# Reading an antibody interface with an inhibitor I9 domain, one mutation at a time

The starting design was an antibody Fv docked against an inhibitor I9 domain-containing protein from Chryseobacterium. Every structure and outcome below came from computational prediction, with no experimental confirmation.

Target: MKTYIAVLKKDIDIENLEKELKKKNIKPAAHYTSIGVVKLESEKPVYQKDFEEYFISVEEDKNIKIE

Starting design: VH: EVQLVESGGGLVQPGGSLRLSCAASGFTLSDYPMNWVRQAPGKGLEWVGEIILTRGTITTHYAESVKGRFTISRDDSKNSLYLQMNSLKTEDTAVYYCARRIEGTDPSGKFIHYVDPWGQGTTVTVSS VL: DIVMTQTPLSLSVTPGQPASISCKSSQSLNGIEGAKLLNWVLQKPGQSPQRLIYEASNRASGVPDRFSGSGSGTDFTLKISRVEAEDVGVYYCMQLLIGLTFGQGTKLEIK

A model of the two together, with the target as the first chain:
Amino acid sequence: MKTYIAVLKKDIDIENLEKELKKKNIKPAAHYTSIGVVKLESEKPVYQKDFEEYFISVEEDKNIKIE
Amino acid sequence: EVQLVESGGGLVQPGGSLRLSCAASGFTLSDYPMNWVRQAPGKGLEWVGEIILTRGTITTHYAESVKGRFTISRDDSKNSLYLQMNSLKTEDTAVYYCARRIEGTDPSGKFIHYVDPWGQGTTVTVSS
Amino acid sequence: DIVMTQTPLSLSVTPGQPASISCKSSQSLNGIEGAKLLNWVLQKPGQSPQRLIYEASNRASGVPDRFSGSGSGTDFTLKISRVEAEDVGVYYCMQLLIGLTFGQGTKLEIK
């Protein structure tokens, strides 16, 4: 089980996002509405490409290395 | 207990500047999104802006009516929040409150969002 | 920006009678996991705002059970089953989904 941080796009359909997350067995763990971010828990990798309508970005929640 | 105390209000002329302070006690200010909310005489509550620290990055958001004129900052060593107000207008006359936003989960795992505590407010009067 | 519209803007109520306040948002306030990003805030005369209802329907600590909130999506209601003299003040709905935005406020007075 790994944790991911997803940055939400503006004015998204939250109910449809939840349906899509459920289809891929991704569980929301927190919603920080102040910064438009959700924490996600998943056994499998979470890709921004699978949620382009909803997420600006997705990153695994661990120490982030700068290039 | 948790408390917020605003200070620094006063009388200032249009075009002037003023800095408001908000001292937090009973909690670590940097752990929470912090807000300024104002209330013009006889009017309703109006959000001014928010400052958030997330993973070492400071993010601020402002209402359009104050953007470019007001700046929210904090001093973690003093557990204090600030509102720098520049280019003041008569319509900025208000009581200014600071308030803490809570974002989290309750013991049952349910997501919860609310604002608590509110400070007592400090009055700013912008008048010729 | 989310626009919050309250009706009525003023209420005058005989003690012991019910009161109802409507709040409508310009877009859905439904959040993840059934969250409802709507609070009710009370400002009593001469006081700072105080938390009344969170998650549309959950009473804050110390709020009497004559206060109840309901609704979802864009339509929310605050009800007081029996108004008491201590209930006077201005009631605001507030959304927390995208920034913070308040309704205009509803002033509750005793007849």
């Amino acid at each position: 089980m790994k944790t991911y941080i997803a940055v939400l796009k503006k004015d998204i359909d939250i109910e449809n996002l939840e349906k899509e997350l459920k289809k891929k067995n991704i569980k929301p763990a927190a919603h920080y509405t102040s910064i438009g971010v959700v924490k996600l828990e998943s056994e499998k990798p979470v890709y921004q490409k699978d949620f382009e309508e909803y997420f600006i970005s997705v990153e695994e929640d661990k120490n982030i290395k700068i290039e | 207990e948790v408390q917020l105390v605003e200070s620094g209000g006063g009388l200032v002329q249009p075009g002037g500047s003023l800095r408001l302070s908000c001292a937090a006690s009973g909690f670590t200010l940097s752990d929470y999104p912090m807000n300024w909310v104002r209330q013009a005489p006889g009017k309703g509550l109006e959000w001014v802006g928010e400052i958030i620290l997330t993973r070492g990055t400071i993010t601020t958001h402002y209402a359009e009516s104050v953007k470019g004129r007001f700046t929210i900052s904090r001093d973690d060593s003093k557990n204090s929040l600030y509102l720098q107000m520049n280019s003041l207008k008569t319509e900025d006359t208000a009581v200014y409150y600071c308030a803490r936003r809570i974002e989290g989960t309750d013991p049952s795992g349910k997501f919860i969002h609310y604002v608590d505590p509110w400070g007592q407010g400090t009055t700013v009067t912008v008048s010729s | 920006d989310i626009v919050m519209t309250q009706t009525p803007l003023s209420l005058s109520v005989t003690p012991g009678q019910p009161a109802s306040i409507s709040c409508k948002s310009s877009q859905s306030l439904n959040g993840i996991e059934g969250a409802k990003l709507l609070n009710w805030v009370l400002q009593k005369p001469g006081q700072s705002p105080q938390r009344l209802i969170y998650e549309a329907s959950n009473r804050a600590s110390g709020v009497p059970d004559r206060f109840s909130g309901s609704g979802s999506g864009t339509d929310f209601t605050l009800k007081i089953s029996r108004v008491e003299a201590e209930d006077v003040g201005v009631y605001y709905c507030m959304q927390l989904l995208i920034g913070l935005t308040f309704g205009q406020g509803t002033k509750l007075e005793i007849k």

Numbering runs sequentially along each chain rather than following an antibody scheme. The Fv sat around the target loop T33, S34 and I35. Heavy R101, heavy E103 and the light L96 backbone hydrogen bonded to this loop, while heavy P33, I52 and T54 and light L37 packed around it. Beyond the loop, heavy F111 lay along target P28 to H31, light I32 met target E18, P28 and V38, and heavy R55 formed a salt bridge with target D61.

## Step 1: light L37→M

The binder bearing light L37→M was predicted to engage the target less tightly than the start. Leucine had rested against target T33. With methionine, the complex could not be placed reliably, so there were no new contacts to explain the loss. The start remained the working design.

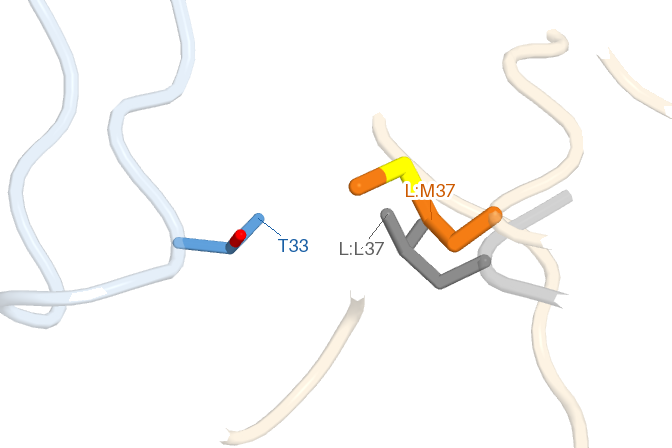
Light L37→M beside target T33, with the old side chain gray, the new one orange and target residues blue. Here and below, any dashes link polar atoms that lie close in one sampled model; the text follows the consensus of the predictions, so the two can differ.

## Step 2: light I98→G

Light I98→G came out of the prediction as probably a better binder and joined the working design. In CDR-L3, isoleucine had only grazed target D11, and glycine only grazed target T33, so contacts don't explain the gain. Less bulk or more backbone freedom may have helped the loop settle.

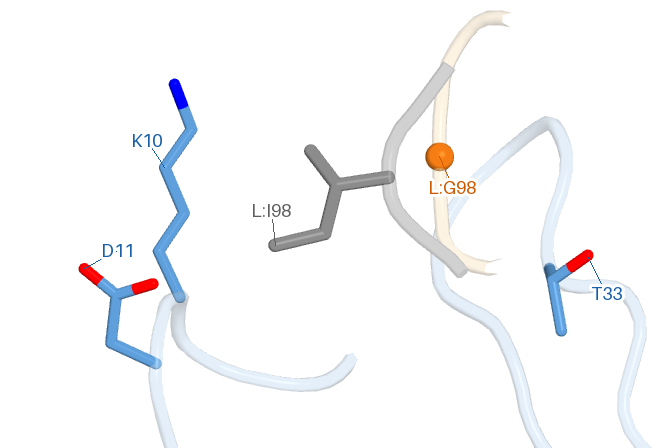
Light I98→G with target K10, D11 and T33.

## Step 3: heavy T54→F

According to the model, heavy T54→F increased binding, and it was carried forward. Threonine in CDR-H2 had reached only target I35. Phenylalanine kept that contact and added the target's strand residues I5, Y32 and V37, while heavy R55 gained a salt bridge to target E59. The ring probably covered a hydrophobic patch that threonine was too small and polar to use.

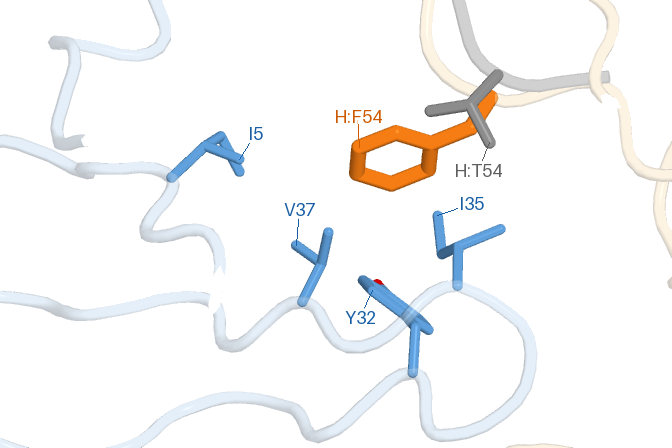
Heavy T54→F with target I5, Y32, I35 and V37.

## Step 4: heavy R101→Y

Here's my read on heavy R101→Y: a large predicted loss in affinity, so arginine stayed. Both side chains at this CDR-H3 position hydrogen bonded to target T33 and leaned on S34, but with tyrosine, heavy E103 lost a hydrogen bond to target T33. A rigid ring may fit poorly here, though the contacts hardly explain so large a drop.

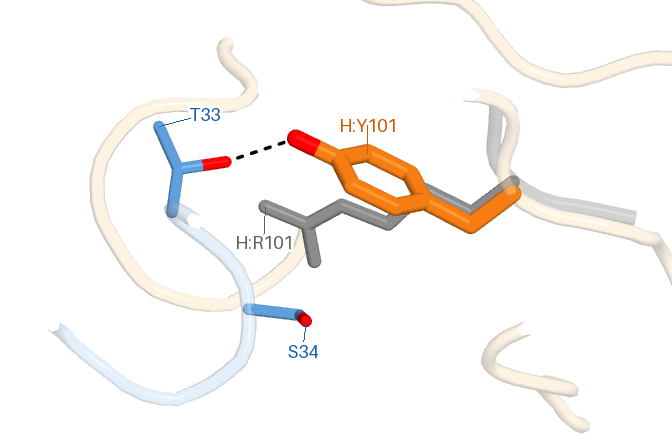
Heavy R101→Y with target T33 and S34.

## Step 5: heavy F111→M

For predicted binding, heavy F111→M was inconsequential and was not kept. Methionine in CDR-H3 still covered target P28, A29 and A30 but let go of H31, while light E33 picked up target P28. A flexible nonpolar chain apparently served as well as the ring.

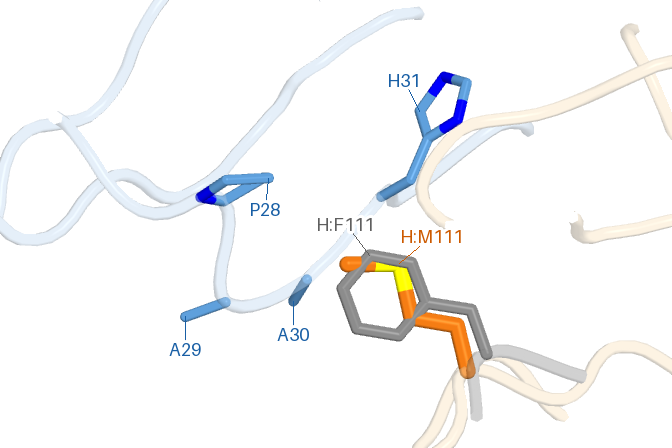
Heavy F111→M with target P28, A29, A30 and H31.

## Step 6: light L37→G

With light L37→G, the binder was modelled to engage about as tightly as the working design, which kept its leucine. This CDR-L1 position lost its contact with target T33, suggesting that the packing contributed little. Heavy E103 also lost a hydrogen bond to target T33, so that loss alone is unlikely to explain step 4.

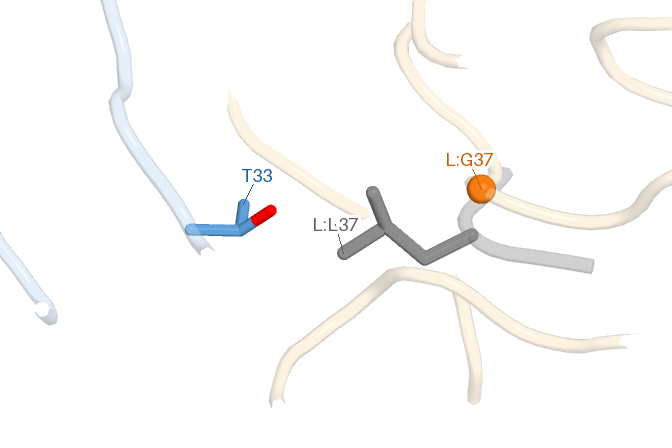
Light L37→G with target T33.

## Step 7: heavy R101→S

The prediction marked heavy R101→S as probably a worse binder, and the mutation was dropped. Arginine's hydrogen bond to target T33 and packing against S34 gave way to no lasting contact. Serine was presumably too short to fill the space beside the loop.

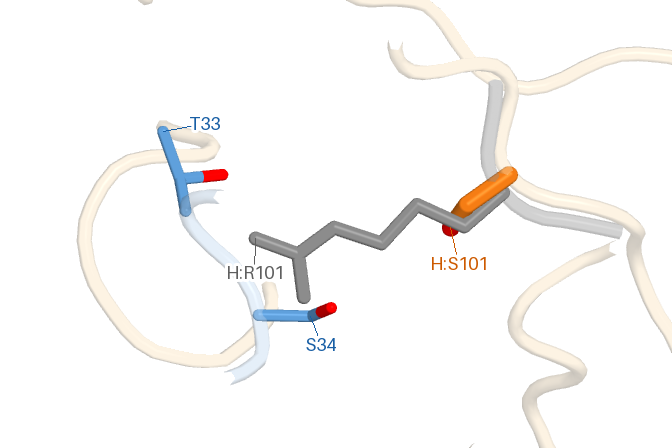
Heavy R101→S with target T33 and S34.

## Step 8: heavy R55→K

In the model, heavy R55→K left binding essentially unaffected, and arginine stayed. Lysine in CDR-H2 preserved the contact with target I5 and the salt bridge to D61, but not the bridge to E59, which therefore looked dispensable.

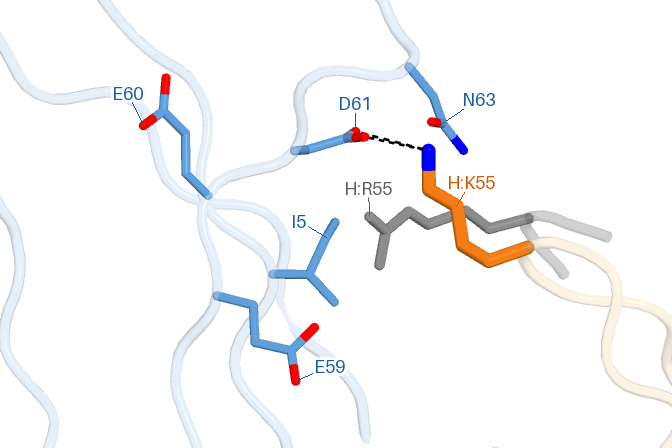
Heavy R55→K with target I5, E59, D61 and their neighbours.

## Step 9: light N30→T

I read light N30→T as probably no real difference in computed affinity, and it was not adopted. Both residues merely brushed target I14 from CDR-L1. Heavy H61 gained a contact with target I35, to no evident benefit.

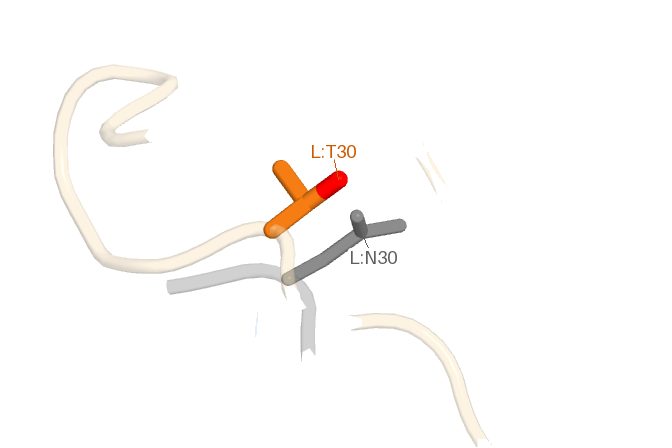
Light N30→T, with no target residue near enough to be drawn.

## Step 10: light L97→F

Light L97→F was of little consequence for predicted binding, so leucine remained. It had skimmed target T33 from CDR-L3, and phenylalanine skimmed I14 and H31 as well. Light G98 gained a backbone hydrogen bond with target T33, but the ring itself found no close packing.

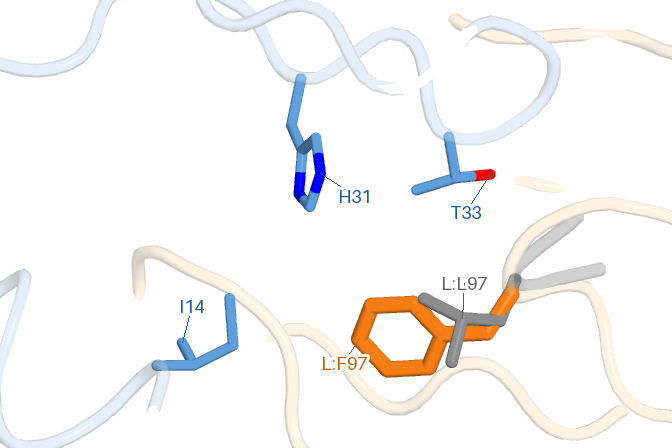
Light L97→F with target I14, H31 and T33.

## Step 11: heavy R55→L

The binder bearing heavy R55→L was expected to hold about as tightly as the working design and did not replace it. Leucine kept target I5 but gave up the salt bridges to E59 and D61. Elsewhere, heavy H61 gained target I35 and light I32 lost target I14. Salt bridges often barely repay the cost of shedding water, which may have applied here.

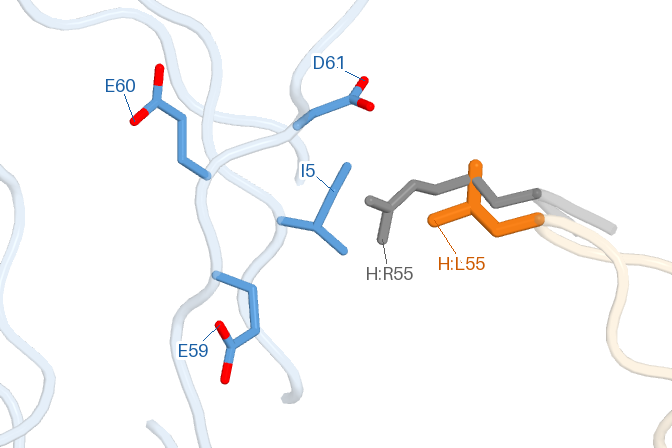
Heavy R55→L with target I5, E59, E60 and D61.

## Step 12: heavy E103→D

Heavy E103→D was computed to be probably neutral, and glutamate stayed. The shorter acid in CDR-H3 stopped packing against target S34 but still met Y32 and hydrogen bonded to the backbones and side chains of T33 and S34. Heavy T105 also reached target A30. Preserving the carboxylate's network was probably enough.

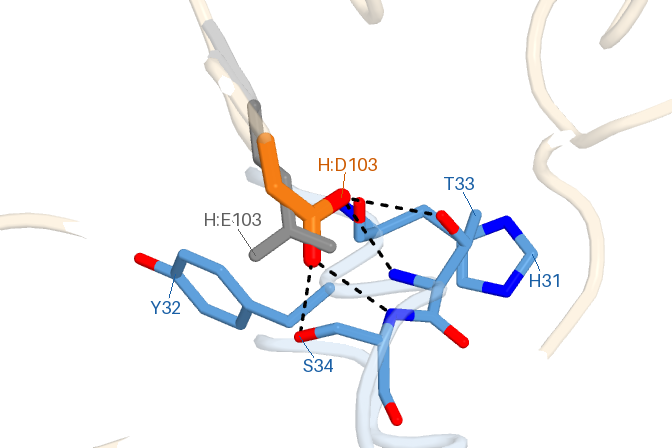
Heavy E103→D with target H31, Y32, T33 and S34.

## Step 13: heavy F111→L

According to the model, heavy F111→L left binding about the same, and it was set aside. Of the target stretch from P28 to H31, leucine retained only A30, while light E33 again picked up target P28. As with methionine, full coverage seemed unnecessary.

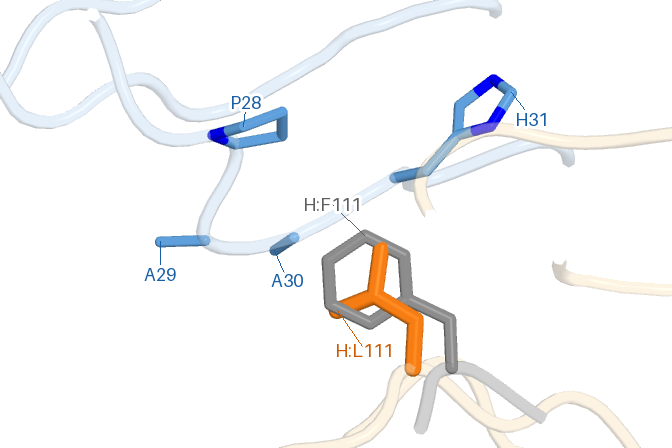
Heavy F111→L with target P28, A29, A30 and H31.

## Step 14: light L37→N

My read on light L37→N was probably no change in predicted affinity, and the working design stood. Leucine's packing against target T33 faded to a glancing contact, and light I32 lost target I14. Since glycine and asparagine were both tolerated, methionine's result probably did not come from simply losing leucine.

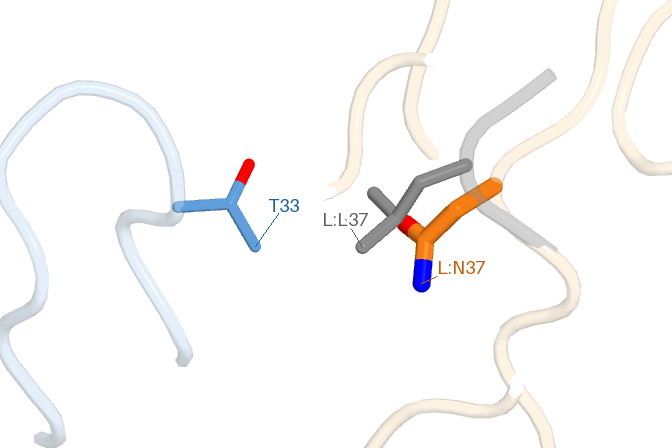
Light L37→N with target T33.

## Step 15: light I32→F

For predicted binding, light I32→F was beneficial, and it entered the working design. By then, this CDR-L1 isoleucine lay between the target helix (I14, E18) and strands (P28, H31, V38). Phenylalanine kept all of these and added target L17, while light N30 gained a hydrogen bond to target E15. The larger ring likely filled the groove more completely.

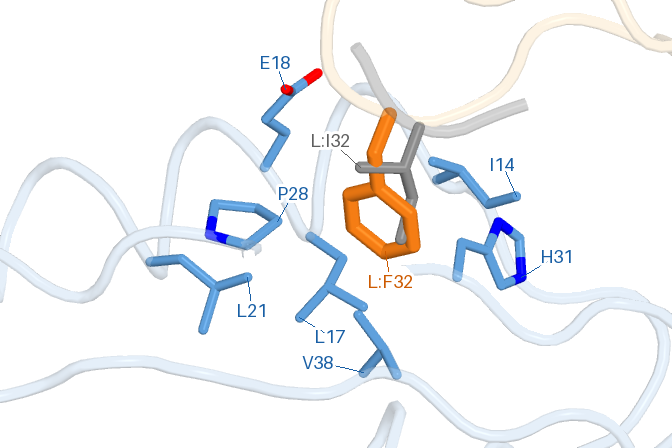
Light I32→F with target I14, L17, E18, L21, P28, H31 and V38.

## Step 16: heavy R55→Q

With heavy R55→Q, the modelled grip was about as tight as the working design's, so arginine stayed. Glutamine lost the salt bridges to target E59 and D61 and came only faintly against I5 and D61. Together with lysine and leucine, it suggested that this position needed no particular charge.

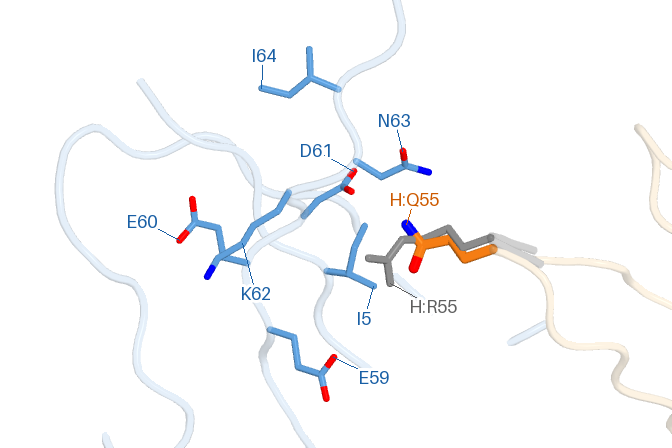
Heavy R55→Q with target I5 and E59 through I64.

## Step 17: heavy E50→T

The prediction put heavy E50→T down as probably neutral, and it was not retained. Glutamate in CDR-H2 had scarcely reached target S34, and threonine made no consistent contact, so there was apparently little to lose.

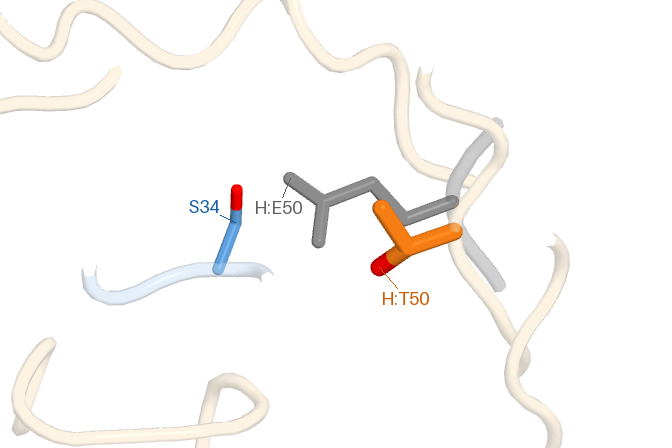
Heavy E50→T with target S34.

## Step 18: heavy R101→M

In the model, heavy R101→M left binding roughly unchanged, and arginine was kept. Methionine gave up the hydrogen bond and only brushed target T33 and S34. Tyrosine had kept that bond and fared far worse, while little serine had also fared worse. My inference is that length and flexibility mattered more here than charge or hydrogen bonding, though methionine was tested with light F32 already present.

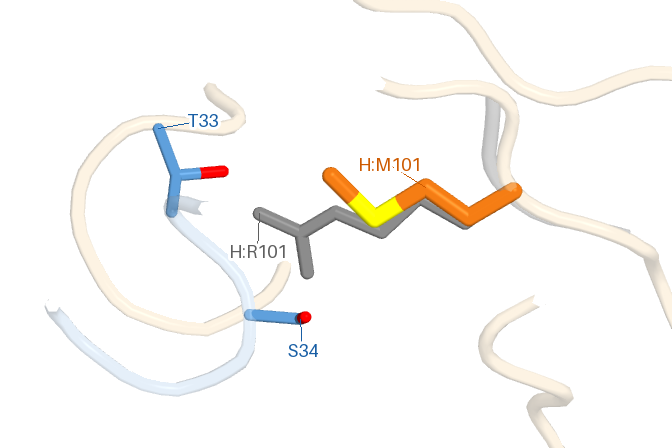
Heavy R101→M with target T33 and S34.

## The best design: heavy T54→F / light I32→F / light I98→G

The working design from step 15 ranked highest among these variants, with predicted binding far better than the start's and a confidently modelled interface.

Final design: VH: EVQLVESGGGLVQPGGSLRLSCAASGFTLSDYPMNWVRQAPGKGLEWVGEIILFRGTITTHYAESVKGRFTISRDDSKNSLYLQMNSLKTEDTAVYYCARRIEGTDPSGKFIHYVDPWGQGTTVTVSS VL: DIVMTQTPLSLSVTPGQPASISCKSSQSLNGFEGAKLLNWVLQKPGQSPQRLIYEASNRASGVPDRFSGSGSGTDFTLKISRVEAEDVGVYYCMQLLGGLTFGQGTKLEIK

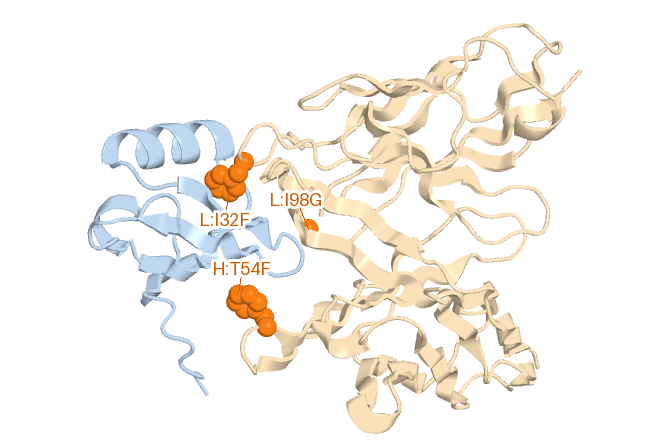
The whole final complex, with the target pale blue, the binder pale orange and side chains that differ from the start as orange spheres.

## What this target wants

The predictions favor aromatic side chains on two largely hydrophobic target surfaces: heavy 54 against target I5, Y32, I35 and V37, and light 32 in the groove around target I14, L17, P28 and V38. A ring that only skimmed the surface, as at light 97, added nothing evident, and at light 98 glycine was preferred to isoleucine.

At the target's T33 and S34 loop, they favor a long, flexible residue at heavy 101, either arginine or methionine. Either acid at heavy 103 sustained the hydrogen bond network, though nothing else was tried there. Heavy 55 accepted charged, polar and nonpolar residues, and heavy 111 accepted smaller hydrophobic ones, so their contacts overstated how particular they were. The choices to avoid are tyrosine above all at heavy 101, serine at the same position, and methionine at light 37.